# Side chain by side chain: a minibinder meets a MerR regulator

The target was a MerR family transcriptional regulator from Actinomycetes, or possibly one domain of it.

Target sequence: MSPSDVDPTQGVYGISVAADLVGMDPQSLRLYERRGLLEPARSDGGTRRYSSDDLARLERIGHLLAAGLNLAGIAKVLQLETENARLRAELELAQAPDAAPTPRPTRRRRTD

The binder was a helical miniprotein of 77 residues.

Starting sequence: SLEEAVRRLARELEKVIYELLEEGVDEDPIFYFVMKQVEEFLKERGVPPEESARIEMRFARMLNRVVRRWKRRKGLQ

Predicted structure:
């Protein structure tokens, strides 16, 4: 199975591999977890397993650090980004084509 | 000064980290121990949250260097 076929939420990478892939050190990954910036899965033996989504989040953390944010600010940004993505996905589902068969019926004319 | 105190703490913790590694203590308990000592040190001095986070990141990097050096020395034997 190629890396592109892996479920992006599935924990695959151990801490040393994850750190190498994102260009960070393993103890920094532990610190980010302690500060609530990510929550990697644990194996049955308690070993951390990082998903592709976790790696993307770590890369995002690195970019925000380089932009000058502290860890508290980064936590807030990541939280807001996650909520924004959720809300946009909900909007796309609510606007599915079978729910609006005519181009932009005015919602004002539907007032009862 | 705060910076002198931080450097002194780093030197003291480095010695303890080597002792714990030699005793076979895993990296997770060592990380927890180090961060607890750093948090107590920062709280006692009233260090603001932004500076505290930067100092904690410094200690995470120090711990990484110590562990890497220790592993390399063991691999050379």
């Amino acid at each position: 199975m190629s890396p592109s076929d892996v479920d992006p939420t599935q924990g695959v990478y151990g801490i040393s591999v994850a750190a190498d892939l994102v260009g960070m050190d393993p103890q920094s990954l532990r610190l980010y977890e302690r500060r609530g910036l990510l929550e990697p899965a644990r194996s049955d033996g308690g070993t951390r397993r990082y998903s592709s989504d976790d790696l993307a989040r770590l890369e995002r953390i690195g970019h925000l650090l380089a932009a000058g944010l502290n860890l508290a600010g980064i936590a807030k940004v990541l939280q807001l980004e996650t909520e924004n993505a959720r809300l946009r996905a909900e909007l796309e589902l609510a606007q599915a084509p079978d729910a609006a068969p005519t181009p932009r019926p005015t919602r004002r004319r539907r007032t009862d | 000064s705060l910076e002198e105190a931080v450097r002194r703490l780093a030197r003291e913790l480095e010695k303890v980290i080597y002792e714990l590694l030699e005793e076979g203590v895993d990296e997770d308990p060592i990380f927890y121990f180090v961060m607890k000592q750093v948090e107590e040190f920062l709280k006692e001095r009233g260090v603001p949250p932004e500076e505290s986070a930067r100092i904690e990141m410094r200690f995470a990097r120090m711990l990484n260097r110590v562990v890497r050096r220790w592993k390399r020395r063991k691999g050379l034997q």

The site on the target was mostly helical. It combined positively charged arginines (Arg30, Arg34, Arg35, Arg42 and Arg48) with hydrophobic and aromatic side chains (Leu31, Tyr32, Leu65 and Leu71) and polar ones such as Asp25, Gln27 and Asn70. The binder met this surface with its second and third helices.

Each variant was made by a scripted swap in the running best, then compared with it. All structures and outcomes here came from computation, not from measurements at the bench.

## 1. N64K

Following N64K, the binder was predicted to bind the target more weakly. Asn64, on the binder's third helix, had rested against the target's Asp25 and Gln27. Lysine might seem a natural partner for that aspartate, but the variant had no reliably predicted binding position. Extra positive charge may have suited this arginine-rich site poorly.

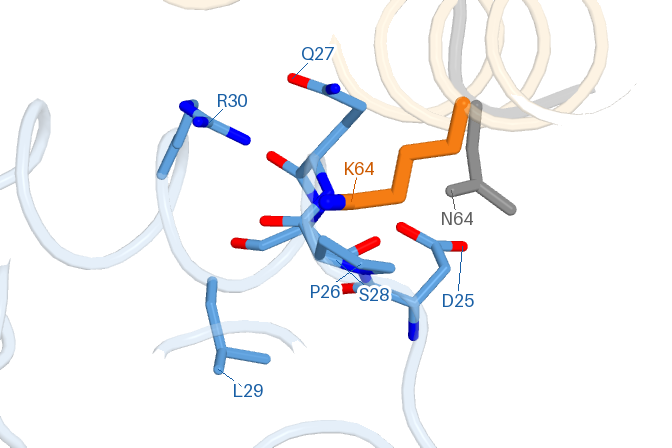
N64K near the target's Asp25 and Gln27, with the old side chain in gray, the new one in orange and target residues in blue. Throughout, dashed lines are the polar contacts of just the one model drawn; the text goes by what most predictions agree on, which may be fewer bonds.

## 2. E27S

The modelled grip of the E27S variant loosened. Glu27, on the binder's second helix, had made a hydrogen bond to target Gln27 and a salt bridge, a pairing of opposite charges, with target Arg30. Serine is short and neutral, so it probably could not fill either role, and the binder's placement became uncertain.

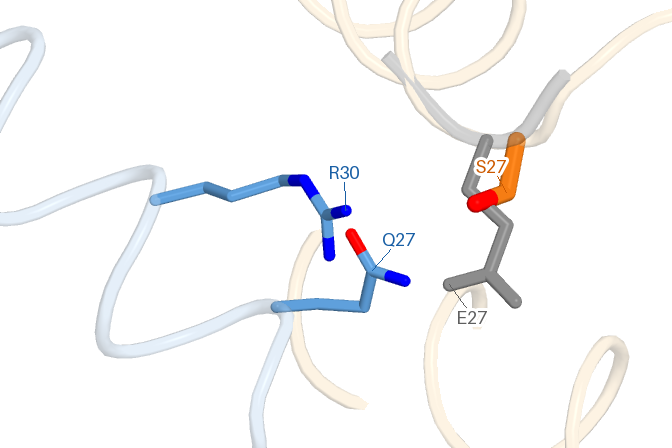
E27S beside the target's Gln27 and Arg30.

## 3. D28I

For D28I, the computed consequence was a loss in complex formation. Asp28, on the binder's second helix, had formed salt bridges with the target's Arg30 and Arg48. Isoleucine offers arginines neither charge nor hydrogen bonds, a likely reason that no convincing complex emerged.

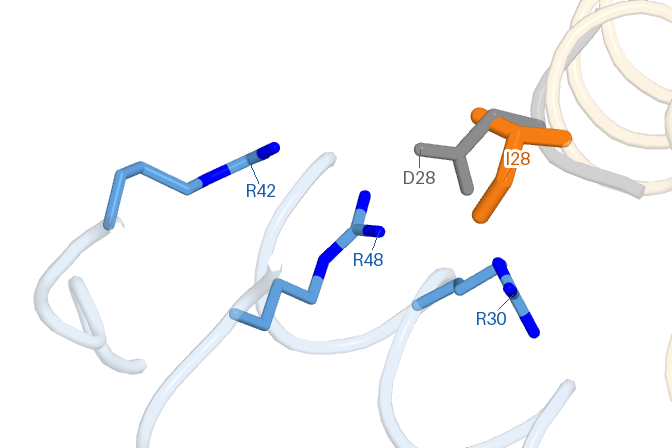
D28I with the target's Arg30, Arg42 and Arg48.

## 4. F31L

With F31L, predicted binding deteriorated versus the running best. The ring of Phe31, on the binder's second helix, had lain against the target's Arg30, Leu31 and Arg34. Leucine kept the position hydrophobic, yet the docking became doubtful. This suggested that size and shape mattered: a flat ring offers a broad surface to arginine side chains.

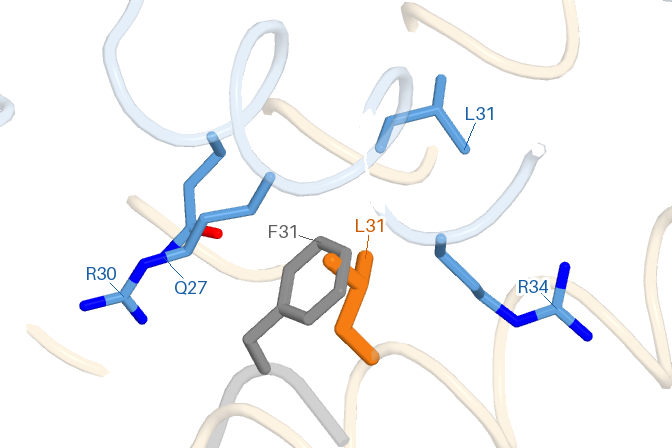
F31L among the target's Arg30, Leu31 and Arg34.

## 5. M57N

After M57N, the binder was expected to hold the target more weakly. Met57, on its third helix, had nestled among the target's Leu31, Leu65 and Leu71. The variant could not be placed with confidence, plausibly because a shorter, polar asparagine is a poor companion for leucines.

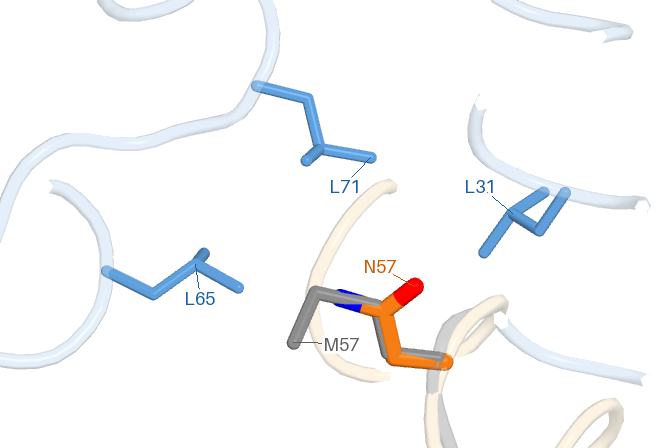
M57N facing the target's Leu31, Leu65 and Leu71.

## 6. E27Y

The E27Y variant's predicted hold on the target slackened. Where the binder's glutamate had engaged target Gln27 and Arg30, tyrosine gave no dependable arrangement. It has ample reach and can form hydrogen bonds, so its bulk or lack of charge may have been the trouble.

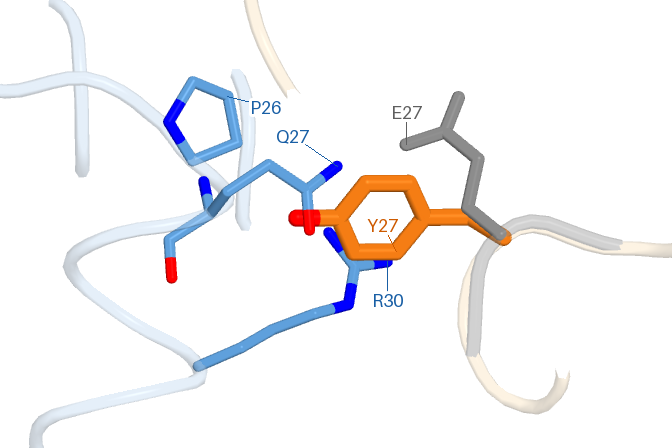
E27Y near the target's Pro26, Gln27 and Arg30.

## 7. E27L

E27L brought a loss in modelled binding. Leucine is closer to glutamate in size, but cannot reproduce its polar contacts with target Gln27 and Arg30, and the complex was again uncertain. Together, the serine, tyrosine and leucine variants suggested that this binder position preferred a flexible side chain with an acidic tip.

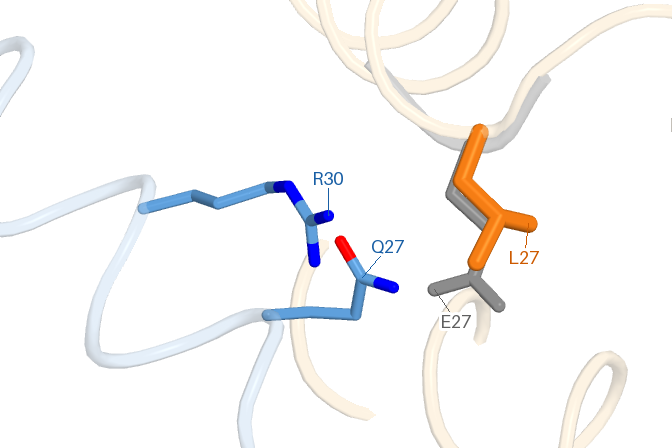
E27L alongside the target's Gln27 and Arg30.

## 8. N64E

With N64E, predicted binding held about steady versus the running best. The binder's new glutamate still touched target Asp25 and Gln27, although it put like charges close together at Asp25. Elsewhere, binder Glu27 lost its salt bridge to target Arg30. The contacts did not explain why these apparent costs were tolerated. The swap was not kept.

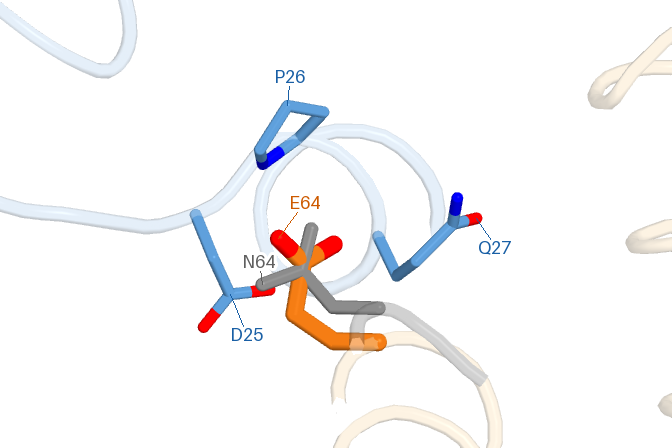
N64E next to the target's Asp25, Pro26 and Gln27.

## 9. F31Q

Following F31Q, computed binding was weaker. Glutamine replaced the binder ring that had covered target Arg30, Leu31 and Arg34, leaving no trustworthy picture of the complex. Both a hydrophobic and a polar replacement had now fallen short, which pointed to the aromatic ring itself.

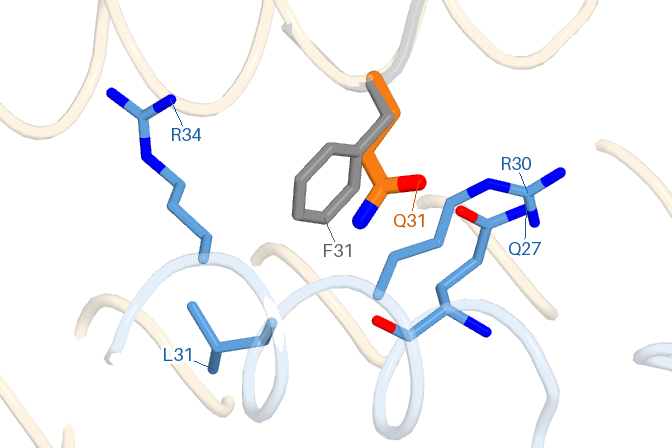
F31Q with the target's Arg30, Leu31 and Arg34.

## 10. Y32R

The Y32R variant's grip was predicted to loosen. Tyr32 on the binder's second helix had only grazed target Arg34, so lost contact hardly explained why the docking became unreliable. Repulsion between the new arginine and those of the target was a plausible cause.

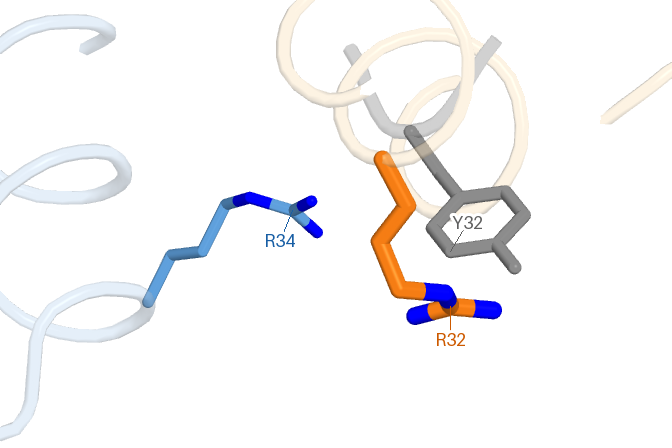
Y32R in the binder, near the target's Arg34.

## 11. P49D

P49D produced a gain in predicted complex formation. Pro49, on the binder's third helix, had made no consistent contact with the target, whereas aspartate formed a salt bridge with target Arg35. The benefit probably came from adding a charge pair without sacrificing an existing contact. This variant replaced the starting design as the running best.

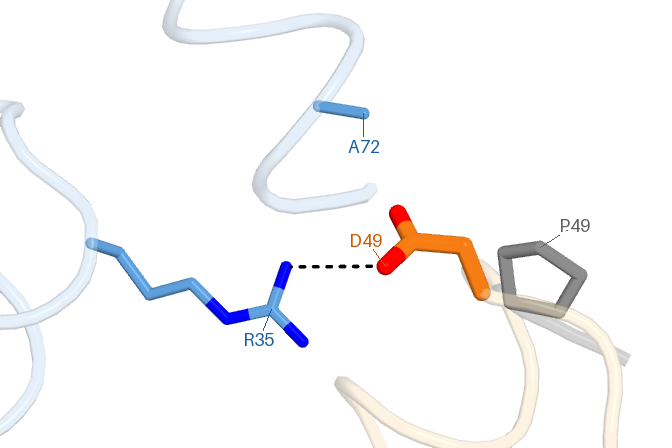
P49D with the target's Arg35 and Ala72.

## 12. N64L

With N64L, modelled binding deteriorated sharply versus the running best. Binder Asn64 had lain against target Asp25 and Gln27, but with leucine no clear binding position emerged. The two side chains are roughly alike in shape, so those polar neighbors probably needed a polar partner.

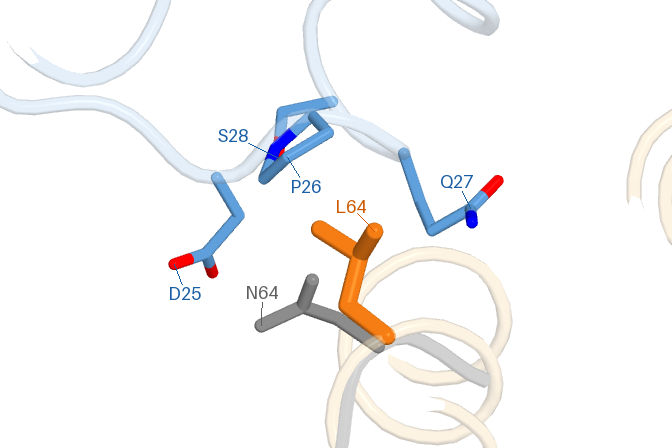
N64L beside the target's Asp25 and Gln27.

## 13. E56Q

After E56Q, the binder was predicted to bind far more weakly. Glu56, on its third helix, had leaned on target Leu31 while forming a salt bridge with target Arg35. Glutamine preserves the shape but removes the charge, and that was enough to put the docking in doubt. The charge therefore looked important.

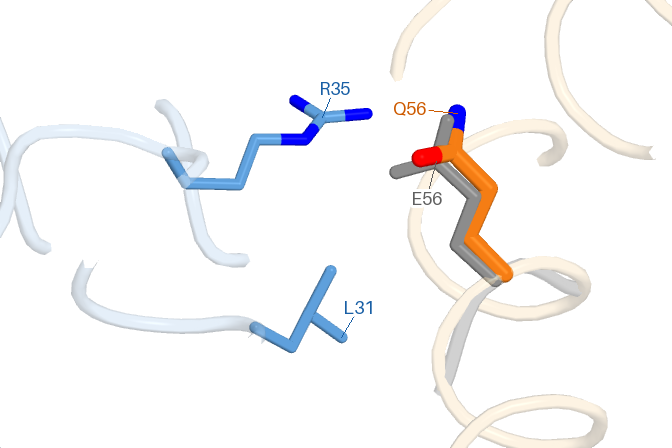
E56Q near the target's Leu31 and Arg35.

## 14. L20M

The computed grip of the L20M variant tightened. Position 20 lay on the binder's first helix, where neither leucine nor methionine kept up any contact with the target, so the contacts did not explain the gain. A change in the binder's internal packing was one possibility. Met20 joined Asp49 in the running best.

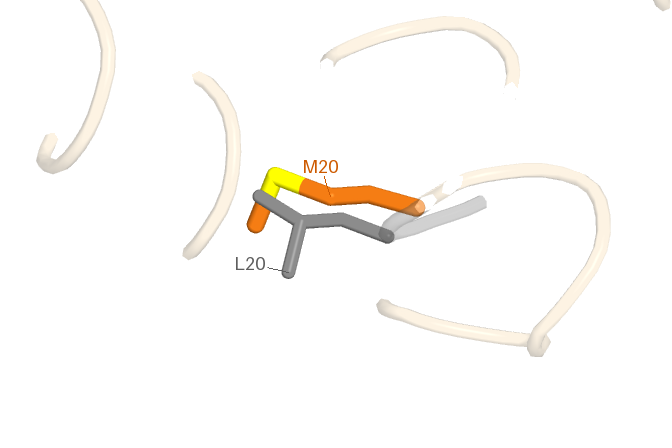
L20M, with no target residue close enough to be drawn.

## 15. A53E

For A53E, the prediction was a gain in binding. Ala53, on the binder's third helix, had touched target Leu71. Glutamate kept that contact and added hydrogen bonds to the backbone of target Leu71 and Ala72; backbone NH groups make good partners for a carboxylate.

Meanwhile, binder Asp49 lost its salt bridge to target Arg35, and binder Glu50 no longer rested on target Asn70. The new bonds apparently outweighed those losses, and the swap was carried forward.

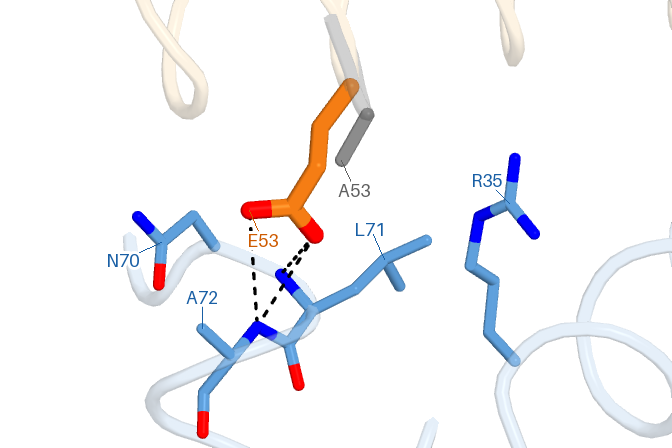
A53E with the target's Arg35, Asn70, Leu71 and Ala72.

## 16. N64H

With N64H, predicted binding fell below that of the running best. The binder's histidine touched target Asp25 and Gln27 just as asparagine had, so the contacts offered no clear explanation. Its rigid ring may have fitted less comfortably.

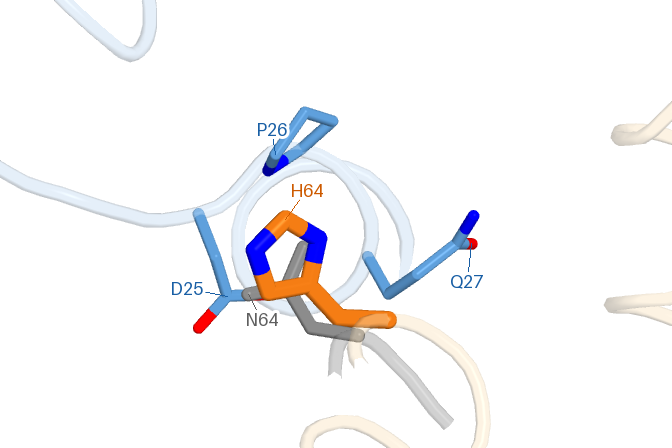
N64H by the target's Asp25, Pro26 and Gln27.

## 17. E56N

Following E56N, modelled binding was much weaker. Asparagine touched target Arg35 and hydrogen bonded to it, but glutamate's salt bridge and its contact with target Leu31 were gone. Binder Ala60 also lost touch with target Gln27. As with E56Q, a neutral amide seemed a poor substitute for the negative charge.

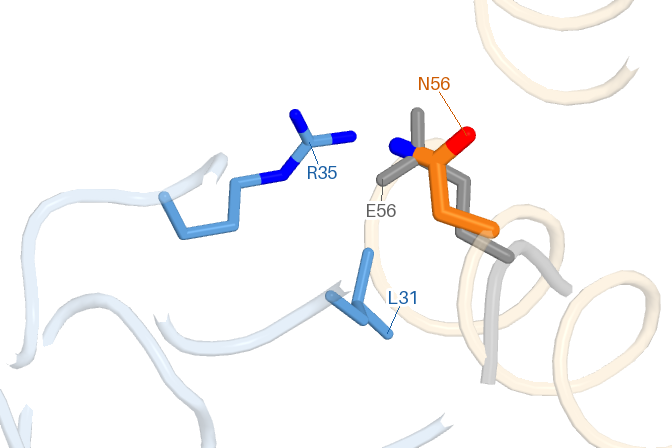
E56N beside the target's Leu31 and Arg35.

## 18. M35W

The M35W variant's predicted grip loosened greatly. Met35, on the binder's second helix, had lain against target Arg34, and with tryptophan the binder could no longer be positioned reliably. The large, rigid ring system may have crowded a space that flexible methionine could adapt to.

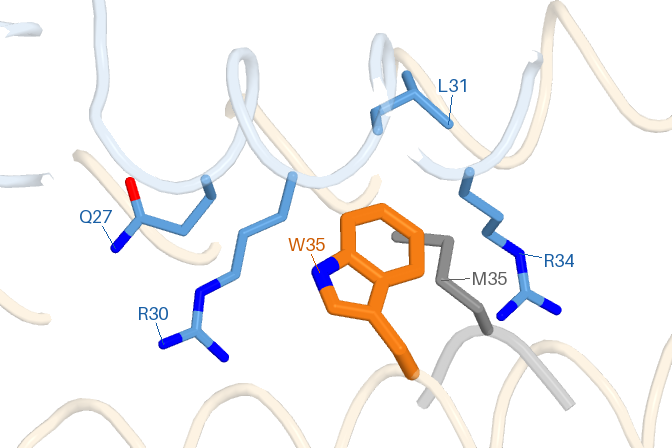
M35W near the target's Arg30, Leu31 and Arg34.

## 19. E53F

With E53F, predicted binding improved over the running best. The binder gave up glutamate's hydrogen bonds to the backbone of target Leu71 and Ala72, while phenylalanine settled against the target's Leu31, Tyr32, Arg35 and Leu71. Covering this largely hydrophobic patch may have been worth more than the bonds.

Other contacts shifted too. Binder Asp49 regained its salt bridge with target Arg35, and binder Glu50 again touched target Asn70. Binder Glu27 lost its salt bridge to target Arg30, and binder Met57 lost contact with target Leu71. The swap was kept.

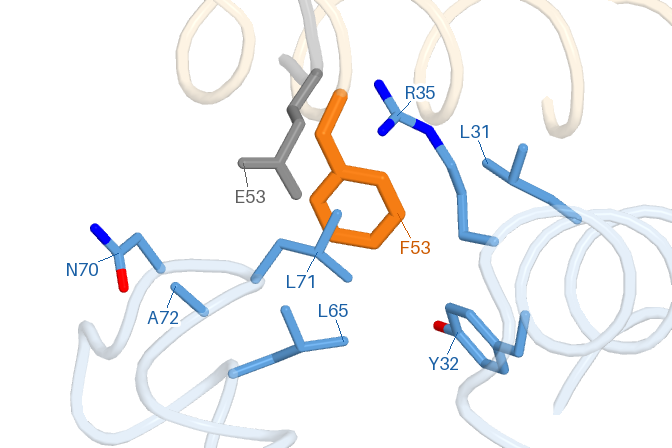
E53F among the target's Leu31, Tyr32, Arg35 and Leu71.

## The best design

The overall best combined L20M/P49D/A53F, with position 53 having passed through glutamate on the way. It was predicted to bind far better than the starting design, and its interface was modelled with confidence.

Final sequence: SLEEAVRRLARELEKVIYEMLEEGVDEDPIFYFVMKQVEEFLKERGVPDEESFRIEMRFARMLNRVVRRWKRRKGLQ

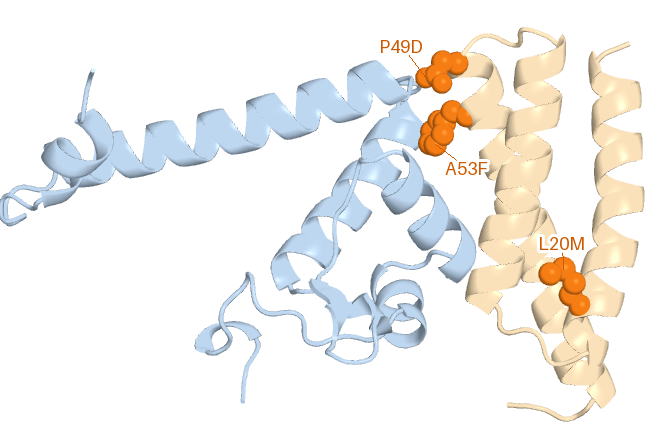
The final complex, with the target in pale blue, the binder in pale orange and the side chains that differ from the start as orange spheres.

## What this target wants from a binder

The predictions favored acidic side chains facing the target's arginines. Binder Asp28 paired with target Arg30 and Arg48, and binder Asp49 and Glu56 with target Arg35. Binder Glu39 paired with target Arg34, though it was never varied. Binder Glu27 beat every replacement tried, yet ended with only its hydrogen bond to target Gln27, so its salt bridge was probably not the whole story.

They also favored well-fitted hydrophobic groups on the binder: Phe31 and Phe53 against target Leu31 and its neighbors, Met57 against target Leu31 and Leu65, and flexible Met35 against target Arg34. Among the polar contacts, binder Tyr32 finished hydrogen bonded to target Arg48, and binder position 64 did best with asparagine or glutamate. Away from the interface, methionine was preferred at binder position 20 for reasons that remained unclear.

The binder changes to avoid, according to the predictions, were removing the acids at 27, 28 or 56, losing the ring at 31, putting a short polar residue at 57 or a bulky ring at 35, adding positive charge at 32 or 64, and placing leucine or histidine at 64.